Client: My target is a PAS domain-containing protein from Alphaproteobacteria, possibly just one domain of it: MKPQRQSENARSFLDTIALTVDPDLRVESPMVALALETWDRLRGARTMPAPADIDAVKLPIRLLPHLLLMDLEYQPAFRLRWRLIGTHITSVVDRDMTGRYWDEIYDARAFEELTVGPLWVIEHRRPVRILGTAHYASKDYIRSESVDMPLSSDGLTVDRILTVTVYDGS

The starting design is a 79-residue minibinder: MVLNAEEFEEFLKKARETGDKRKYKVTAYIRKDGEEEFEPVLTNNGYEMGVDDMEEFLRFMKAQVKDDDYEVEFVVEEV

This is the structural model for those sequences.
């Protein structure tokens, strides 16, 4: 793929992305369902798994290209940053933007839209399903289904968010 | 540079010993036994990854491919 076309599609995607949260977890994709089941198994009786539970466990390998992992920082200010990004999704979060933190790489509109899931999860400390739509510069329409799943070291403050995302036909 | 898990571990040992402060982009690739091509699965795109973060990523990927159904390789690029 030529760099210029890829750059145009990534920019259009971020300009048009619209996300809606679904707290009822009406999951449609088998991949998203598998992710949610894995998260639930890892937490056991706790409210949320710890980040260490994710680092130490073997995940279903087919989930790896669909994973996103983000770090949350609260002090001295609230910030989000991507730690790992699945290659199924890398066209969405292009490294060409170069900053480590979301506030350094996304404009205000994209930042606000992308945080609807994380903010919900931080408040409720349980998973949320997210439906997304966007348009590429080629005018192709794309839909997504995601689940944001919180991780916490102390069982109260969300430290990381594990996300699984599928796009049309995944 | 393309490194298998053992080579990546040695790279990180050296980087820690020399106090390497450089930042790296790391992409993990896997190949199932019997298949010809490695496929990329995860990257730290957009995150500054120093030695500690790369060691965490290596441990995570080794756990994912443990039990020999898959091989892992890492493409490591200085940022």
């Amino acid at each position: 793929m030529k760099p210029q076309r890829q750059s145009e599609n990534a920019r259009s995607f971020l300009d048009t992305i619209a996300l809606t949260v679904d707290p009822d977890l009406r999951v449609e994709s088998p991949m998203v369902a598998l992710a949610l089941e894995t998260w639930d198994r890892l937490r056991g009786a706790r409210t949320m798994p710890a980040p260490a539970d994710i680092d130490a466990v073997k995940l279903p390998i087919r989930l790896l290209p669909h994973l996103l992992l983000m770090d949350l920082e609260y002090q001295p200010a609230f910030r989000l940053r991507w730690r790992l990004i699945g290659t199924h999704i890398t066209s969405v979060v292009d490294r060409d933007m170069t900053g480590r933190y979301w506030d350094e790489i996304y404009d205000a509109r994209a930042f606000e839209e992308l945080t609807v899931g994380p903010l919900w999860v931080i408040e409720h400390r349980r998973p949320v399903r997210i439906l997304g739509t966007a348009h590429y510069a080629s005018k192709d329409y794309i839909r997504s289904e995601s689940v944001d799943m919180p991780l916490s070291s102390d069982g109260l403050t969300v430290d990381r968010i594990l996300t699984v995302t599928v796009y049309d036909g995944s | 540079m393309v490194l298998n898990a053992e080579e990546f571990e040695e790279f990180l040992k050296k980087a820690r010993e020399t106090g390497d402060k450089r930042k790296y982009k790391v992409t993990a690739y896997i190949r199932k036994d019997g298949e010809e091509e490695f496929e990329p699965v995860l990257t730290n795109n957009g995150y500054e990854m120093g030695v500690d973060d790369m060691e965490e990523f290596l441990r995570f990927m080794k756990a994912q491919v443990k039990d020999d159904d898959y091989e892992v390789e890492f493409v490591v690029e200085e940022v």

How does it sit?

Consultant: No binder here has been made or tested, so structures and binding effects alike are predictions. The binder's third strand pairs with the target's backbone, V41 with target T87 and T43 with target I85. Its second helix lays F57 against target L84 and F60 against target I54, L59 and L64, while its D53 and E56 form salt bridges with target R83.

Client: Each trial edits the best binder so far, the working design. The first is N44W with Q64W. N44 grazes target R83, while Q64 hydrogen-bonds to the backbone of target V57 and L59 and rests on target L64. How would the pair fare?

Consultant: Likely far worse than the working design. W44 meets target R83 and L84, and W64 meets target L59, I61 and L64, but the hydrogen bonds go, as does binder F60's contact with target L64. The large rings may crowd their neighbors.

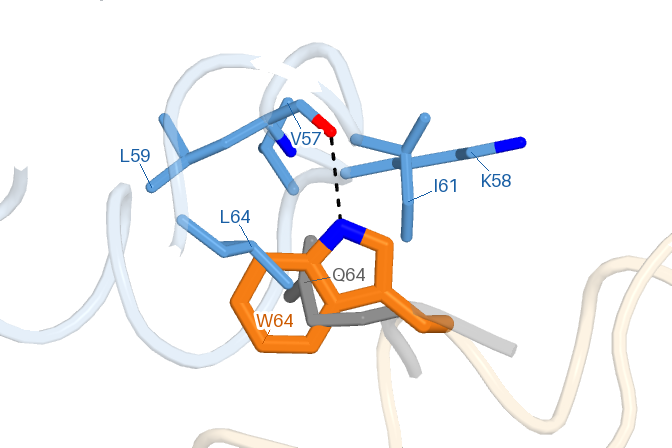
Q64W beside target V57, L59 and L64, with the old side chain gray, the new one orange and target residues blue. Each close-up shows one of several predicted models, with close polar atoms joined by dashes; the description keeps to bonds found in a majority of the models.

Client: Next, E56T with M61F. E56 forms salt bridges with target R83 and R160, though near the like-charged D55, and M61 brushes target L64. Does this variant bind less well?

Consultant: Yes, far less well, by prediction. T56 loses the bridges, and F61 presses on target L64 while binder I30 leaves target I61. Either edit could be responsible.

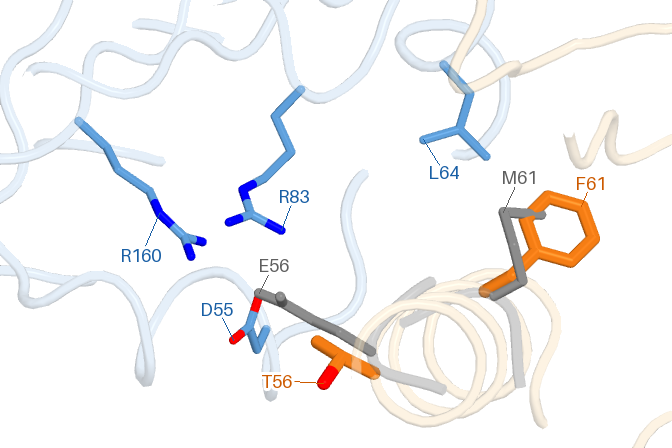
E56T and M61F with target D55, L64, R83 and R160.

Client: What about E48S with E56M? E48 has no steady partner, and E56 has those bridges. Is the binder likely to be stickier?

Consultant: No, likely about unchanged. S48 skims target G99, and M56 only skims target D55, R83 and L84. The bridges seem dispensable, perhaps because losing them also relieves repulsion from target D55.

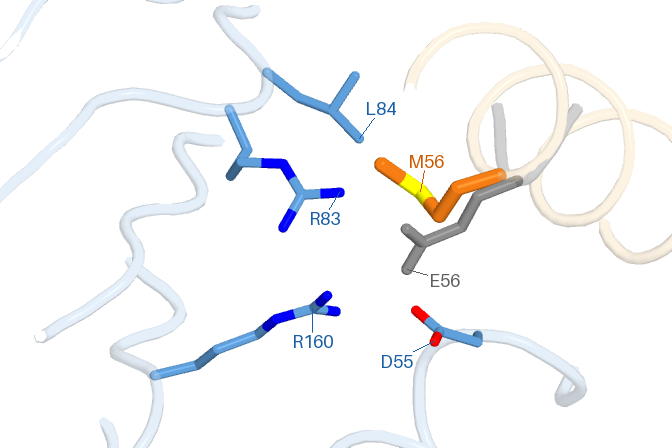
E56M with target D55, R83, L84 and R160.

Client: Suppose it carries N45T and F57E. N45 lightly touches target W82 and I85, and F57 lies against target L84. How would it compare?

Consultant: Likely worse. T45 finds no steady partner, and binder L42, T43 and Y47 each lose contact area. E57 still reaches target L84, but a charge against leucine is a plausible cost.

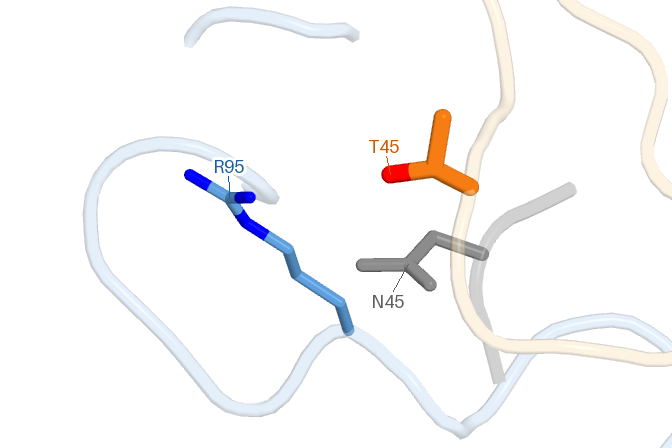
N45T near target R95, with the old binder laid onto the new pose.

Client: Take N45Q with E56D, replacing the same lightly touching asparagine and bridging glutamate. Is binding weaker?

Consultant: No, it is predicted to be about as good. Q45 reaches target T90 and R95, while the shorter D56 merely grazes target R83. Again the bridges look optional, though a gain could be masking a loss.

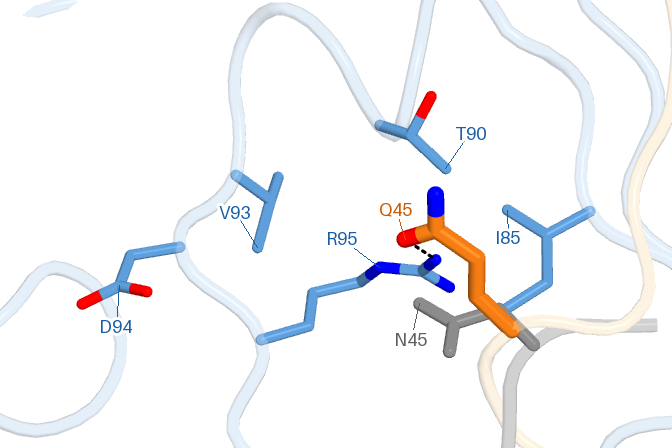
N45Q with target I85, T90 and R95.

Client: Now E56Q with F60W, changing the bridging glutamate and the ring that sits among target I54, L59 and L64. Would that be stickier?

Consultant: No, likely less sticky. Q56 hydrogen-bonds to target D55 and W60 to the backbone of target I54, but binder V41 and T43 lose their side-chain contacts with target L64 and I85. Since position 56 tolerates other changes, I suspect the larger ring.

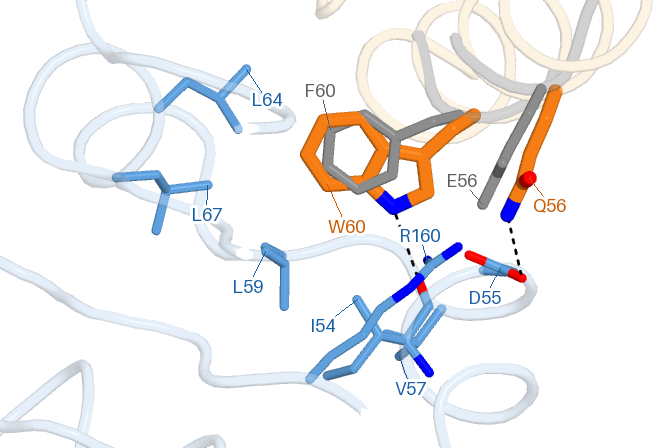
F60W and E56Q with target I54, D55, L59, L64 and R160.

Client: How would K25R with F60H fare? K25 lies near the like-charged target R95, and F60 occupies that hydrophobic patch.

Consultant: Likely far worse, and the prediction settles on no reliable arrangement, so there are no new contacts to read. Histidine may be too polar for the patch, but that is inference.

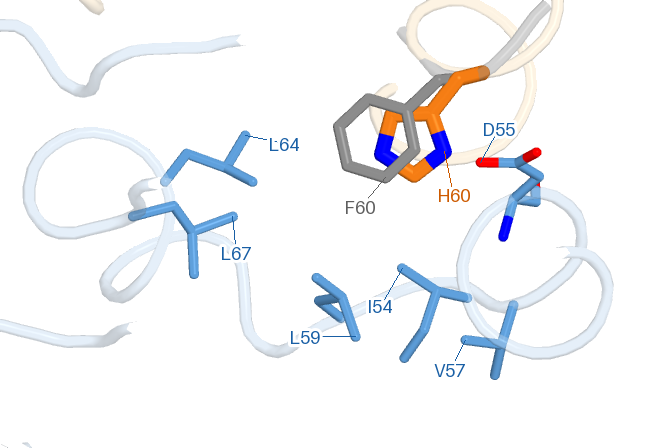
F60H near target I54, L59 and L64, with the variant laid onto the earlier design's pose.

Client: Consider Y47R with D67T. Y47 lies against target R81 and R83 and hydrogen-bonds to the latter, while D67 has no steady partner. Does this bind less well?

Consultant: Yes, it is expected to. R47 only brushes the target loop from T98 to Y101, and T67 still finds nothing. A positive side chain may be unwelcome near the target's arginines.

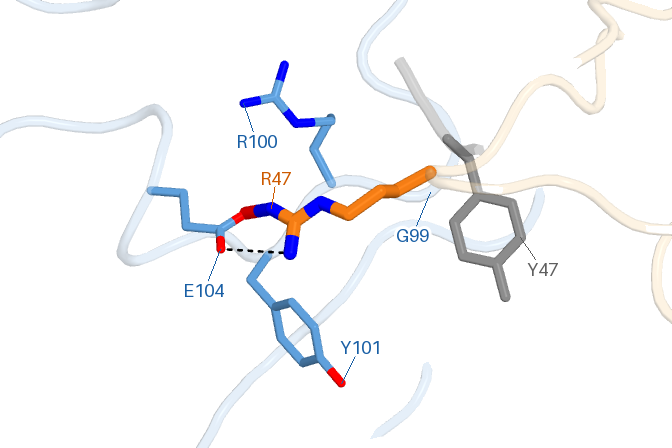
Y47R near target G99, R100 and Y101, with the old binder laid onto the new pose.

Client: And T43S with N44A? T43 pairs with the backbone of target I85 and leans on that residue, and N44 grazes target R83. Is stickier binding likely?

Consultant: Yes, likely stickier, and both edits enter the working design. S43 keeps the pairing and hydrogen-bonds to target D96, while A44 makes only light contacts. The backbones of binder G46 and Y47 now bond to target T98 and R81, and binder R59 bridges to target D55. Smaller side chains may let the loop settle closer.

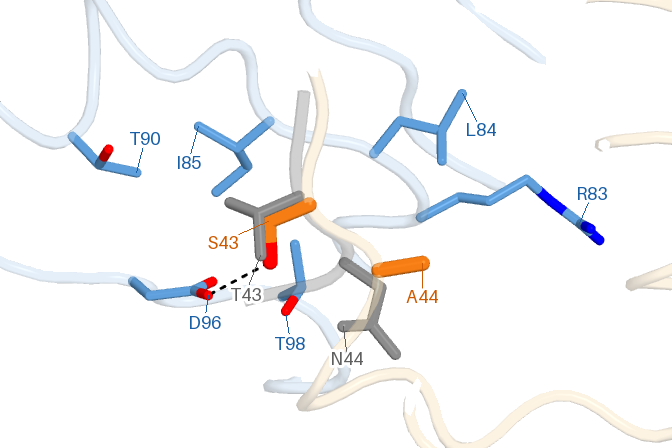
T43S and N44A with target R83, I85, D96 and T98.

Client: From there, how would V41N with Y70V do? V41 nestles against target L64 and P65 and bonds through its backbone to target T87, and Y70 rests on target I61.

Consultant: Likely far worse. V70 still reaches target I61, but N41 has no steady contact, and the newly gained bonds at binder 46, 47 and 59 vanish. Asparagine favors strands less than valine does, which may undo the pairing.

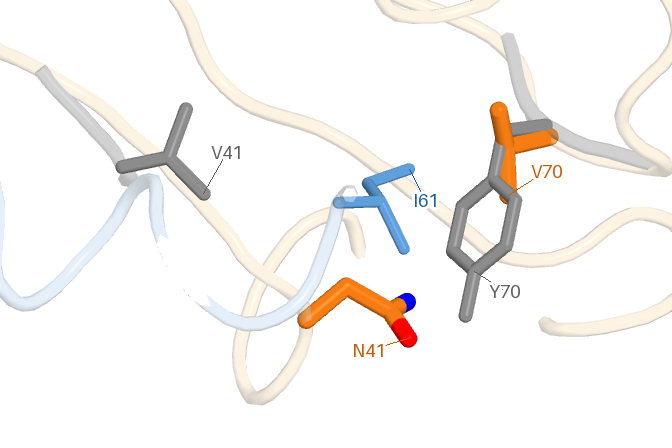
V41N and Y70V near target I61, with the old binder laid onto the new pose.

Client: Next come Q64M and Y70Q. Q64 bonds with the backbone of target V57 and L59 and with target K58, and Y70 rests on target I61. Is binding poorer?

Consultant: Yes, predicted to be far poorer. Q70 keeps touching target I61, and M64 lies against target K58, L59 and L64, but without the hydrogen bonds. Tryptophan lost them too, so they probably matter, though neither edit appears alone.

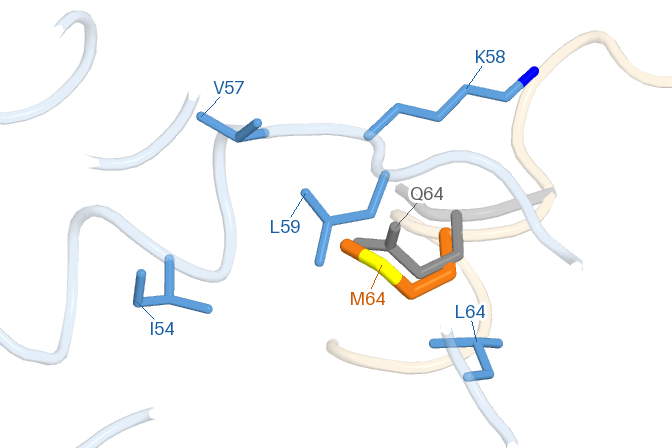
Q64M with target V57, K58, L59 and L64.

Client: Would N45G with A63M make it stickier? N45 now skims target D96 and T98, and A63 skims target D55, V57 and K58.

Consultant: Yes, likely stickier, and both are carried forward. G45 bonds backbone to backbone with target G99, and M63 covers target A56 and V57. Binder K25 gains a salt bridge to target D96, although binder S43, G46 and Y47 give up hydrogen bonds. Glycine may allow a closer turn while methionine adds hydrophobic contact.

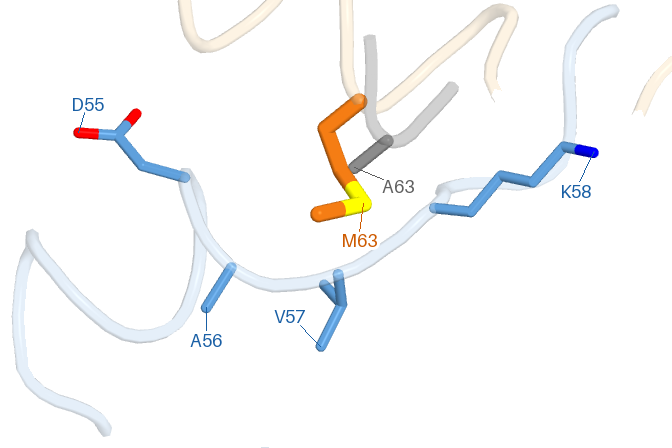
A63M with target D55, A56, V57 and K58.

Client: How would L42R with D67L compare? L42 sits against target L64, and D67 grazes target K58.

Consultant: Likely far worse, with no trustworthy model of the complex. Burying a charge beside the target's leucine is a possible cause, but D67L could contribute.

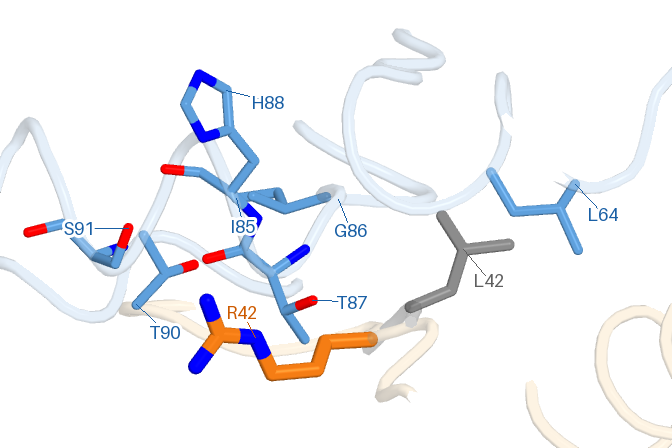
L42R near target L64, I85 and T87, with the variant laid onto the earlier design's pose.

Client: Does V41T with D67E bind less well? V41 touches target L64 and P65 and pairs with target T87, and D67 grazes target K58.

Consultant: No, about as well in the prediction, so the working design stays. T41 loses target P65 but keeps L64 and the pairing, and E67 has no steady partner. Threonine is branched like valine, which may explain why the strand holds here but not with asparagine.

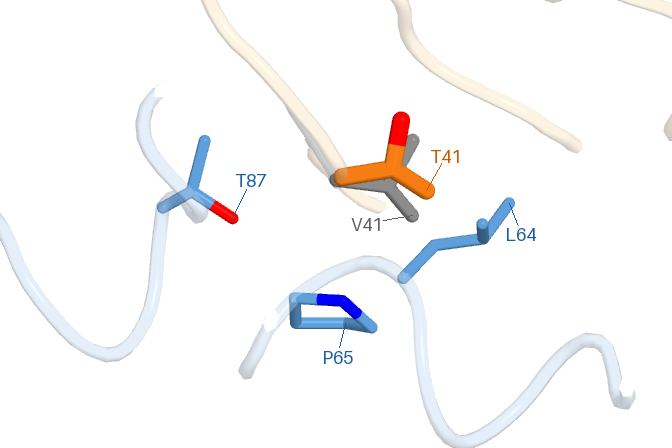
V41T with target L64, P65 and T87.

Client: Is Y47P with E48N likely to be stickier? Y47 now leans on target R100. E48 bonds through its backbone to target R81 and G99 and touches target Y101, but lies near the like-charged target E104.

Consultant: Yes, likely stickier, and the pair joins the working design. P47 fits against target G99 and R100. N48 keeps the backbone bonds and adds hydrogen bonds to target E104 and the backbone of G99. Replacing repulsion with a bond probably helps, and proline may steady the loop.

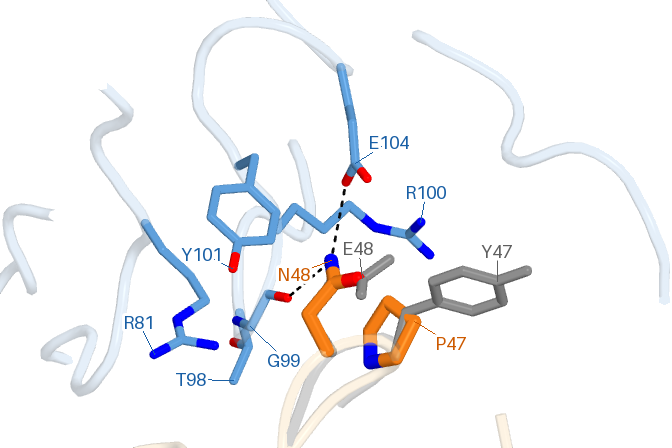
E48N and Y47P with target R81, G99, R100, Y101 and E104.

Client: How would L42R fare with M61E? L42 now contacts target L64 and L67, and M61 brushes target L64.

Consultant: Likely worse. R42 bonds to the backbone of target L64 and reaches target L84, but binder V41 loses its hold on target L64 and P65, and E61 has no steady contact. Arginine again seems ill suited to this hydrophobic spot.

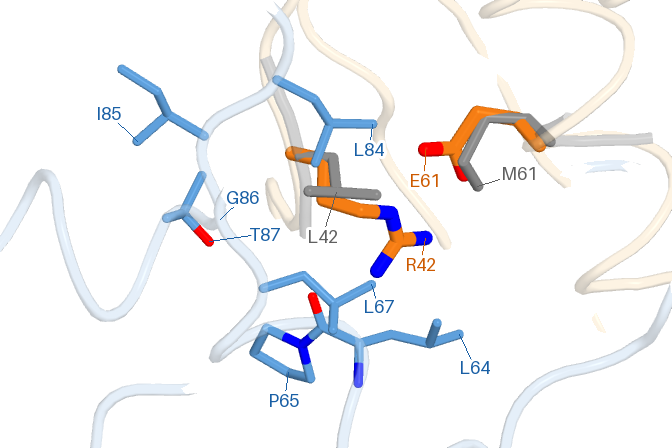
L42R and M61E with target L64, P65, L67 and L84.

Client: Then K25R with L42M. K25 bridges to target D96, and L42 contacts target L64 and L67. Is binding weaker?

Consultant: No, it is computed to be about the same, so neither is kept. R25 preserves the bridge and M42 both leucine contacts, probably because each keeps the old chemistry. That points toward F60H in the earlier K25R trial, although the surroundings have changed.

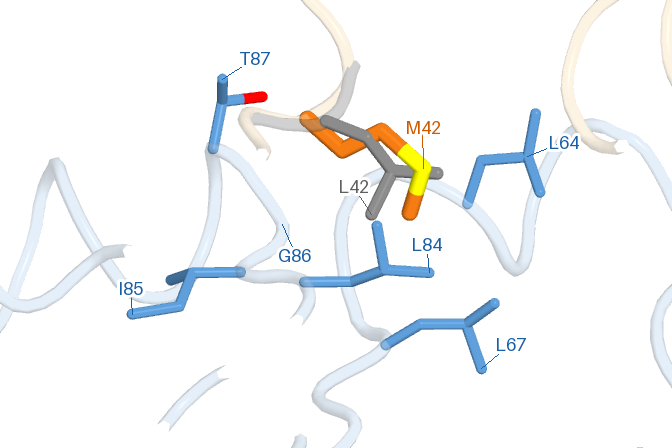
L42M with target L64, L67 and L84.

Client: Which design is best overall?

Consultant: The one carrying T43S, N44A, N45G, Y47P, E48N and A63M. It is predicted to bind far better than the start, with a confidently modelled interface: MVLNAEEFEEFLKKARETGDKRKYKVTAYIRKDGEEEFEPVLSAGGPNMGVDDMEEFLRFMKMQVKDDDYEVEFVVEEV

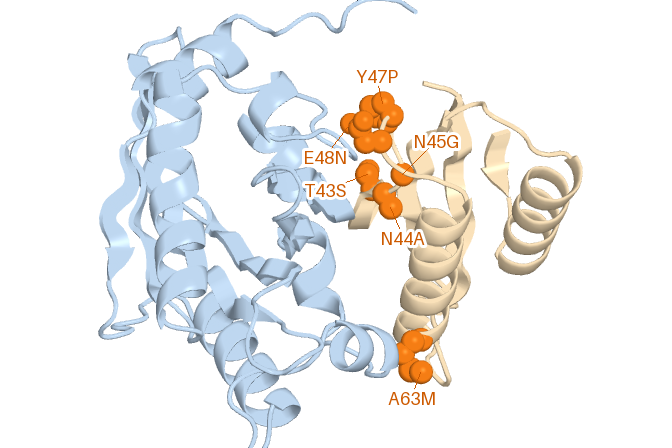
The final complex, with the target pale blue, the binder pale orange and the side chains that differ from the start as orange spheres.

Client: So what does this target want?

Consultant: Every edit came paired, so individual roles are inferred. The predictions favor a binder strand paired with target I85 and T87, with valine or threonine at 41 and leucine or methionine at 42. They favor small residues at binder 43 to 45, then proline at 47 and a neutral hydrogen-bonding side chain at 48, following the target loop around G99.

On the binder's helix, they favor phenylalanines at 57 and 60 against the target's leucines, methionine at 63, and glutamine at 64 to bond with the target's backbone. Binder Y70 covers target I61, a positive residue at 25 suits target D96, and D53 pairs with target R83, while 56 is more forgiving. They disfavor charges at binder 42, 57 and 61, tryptophan at 44, 60 and 64, histidine at 60, and edits that break the strand pairing or Q64's hydrogen bonds.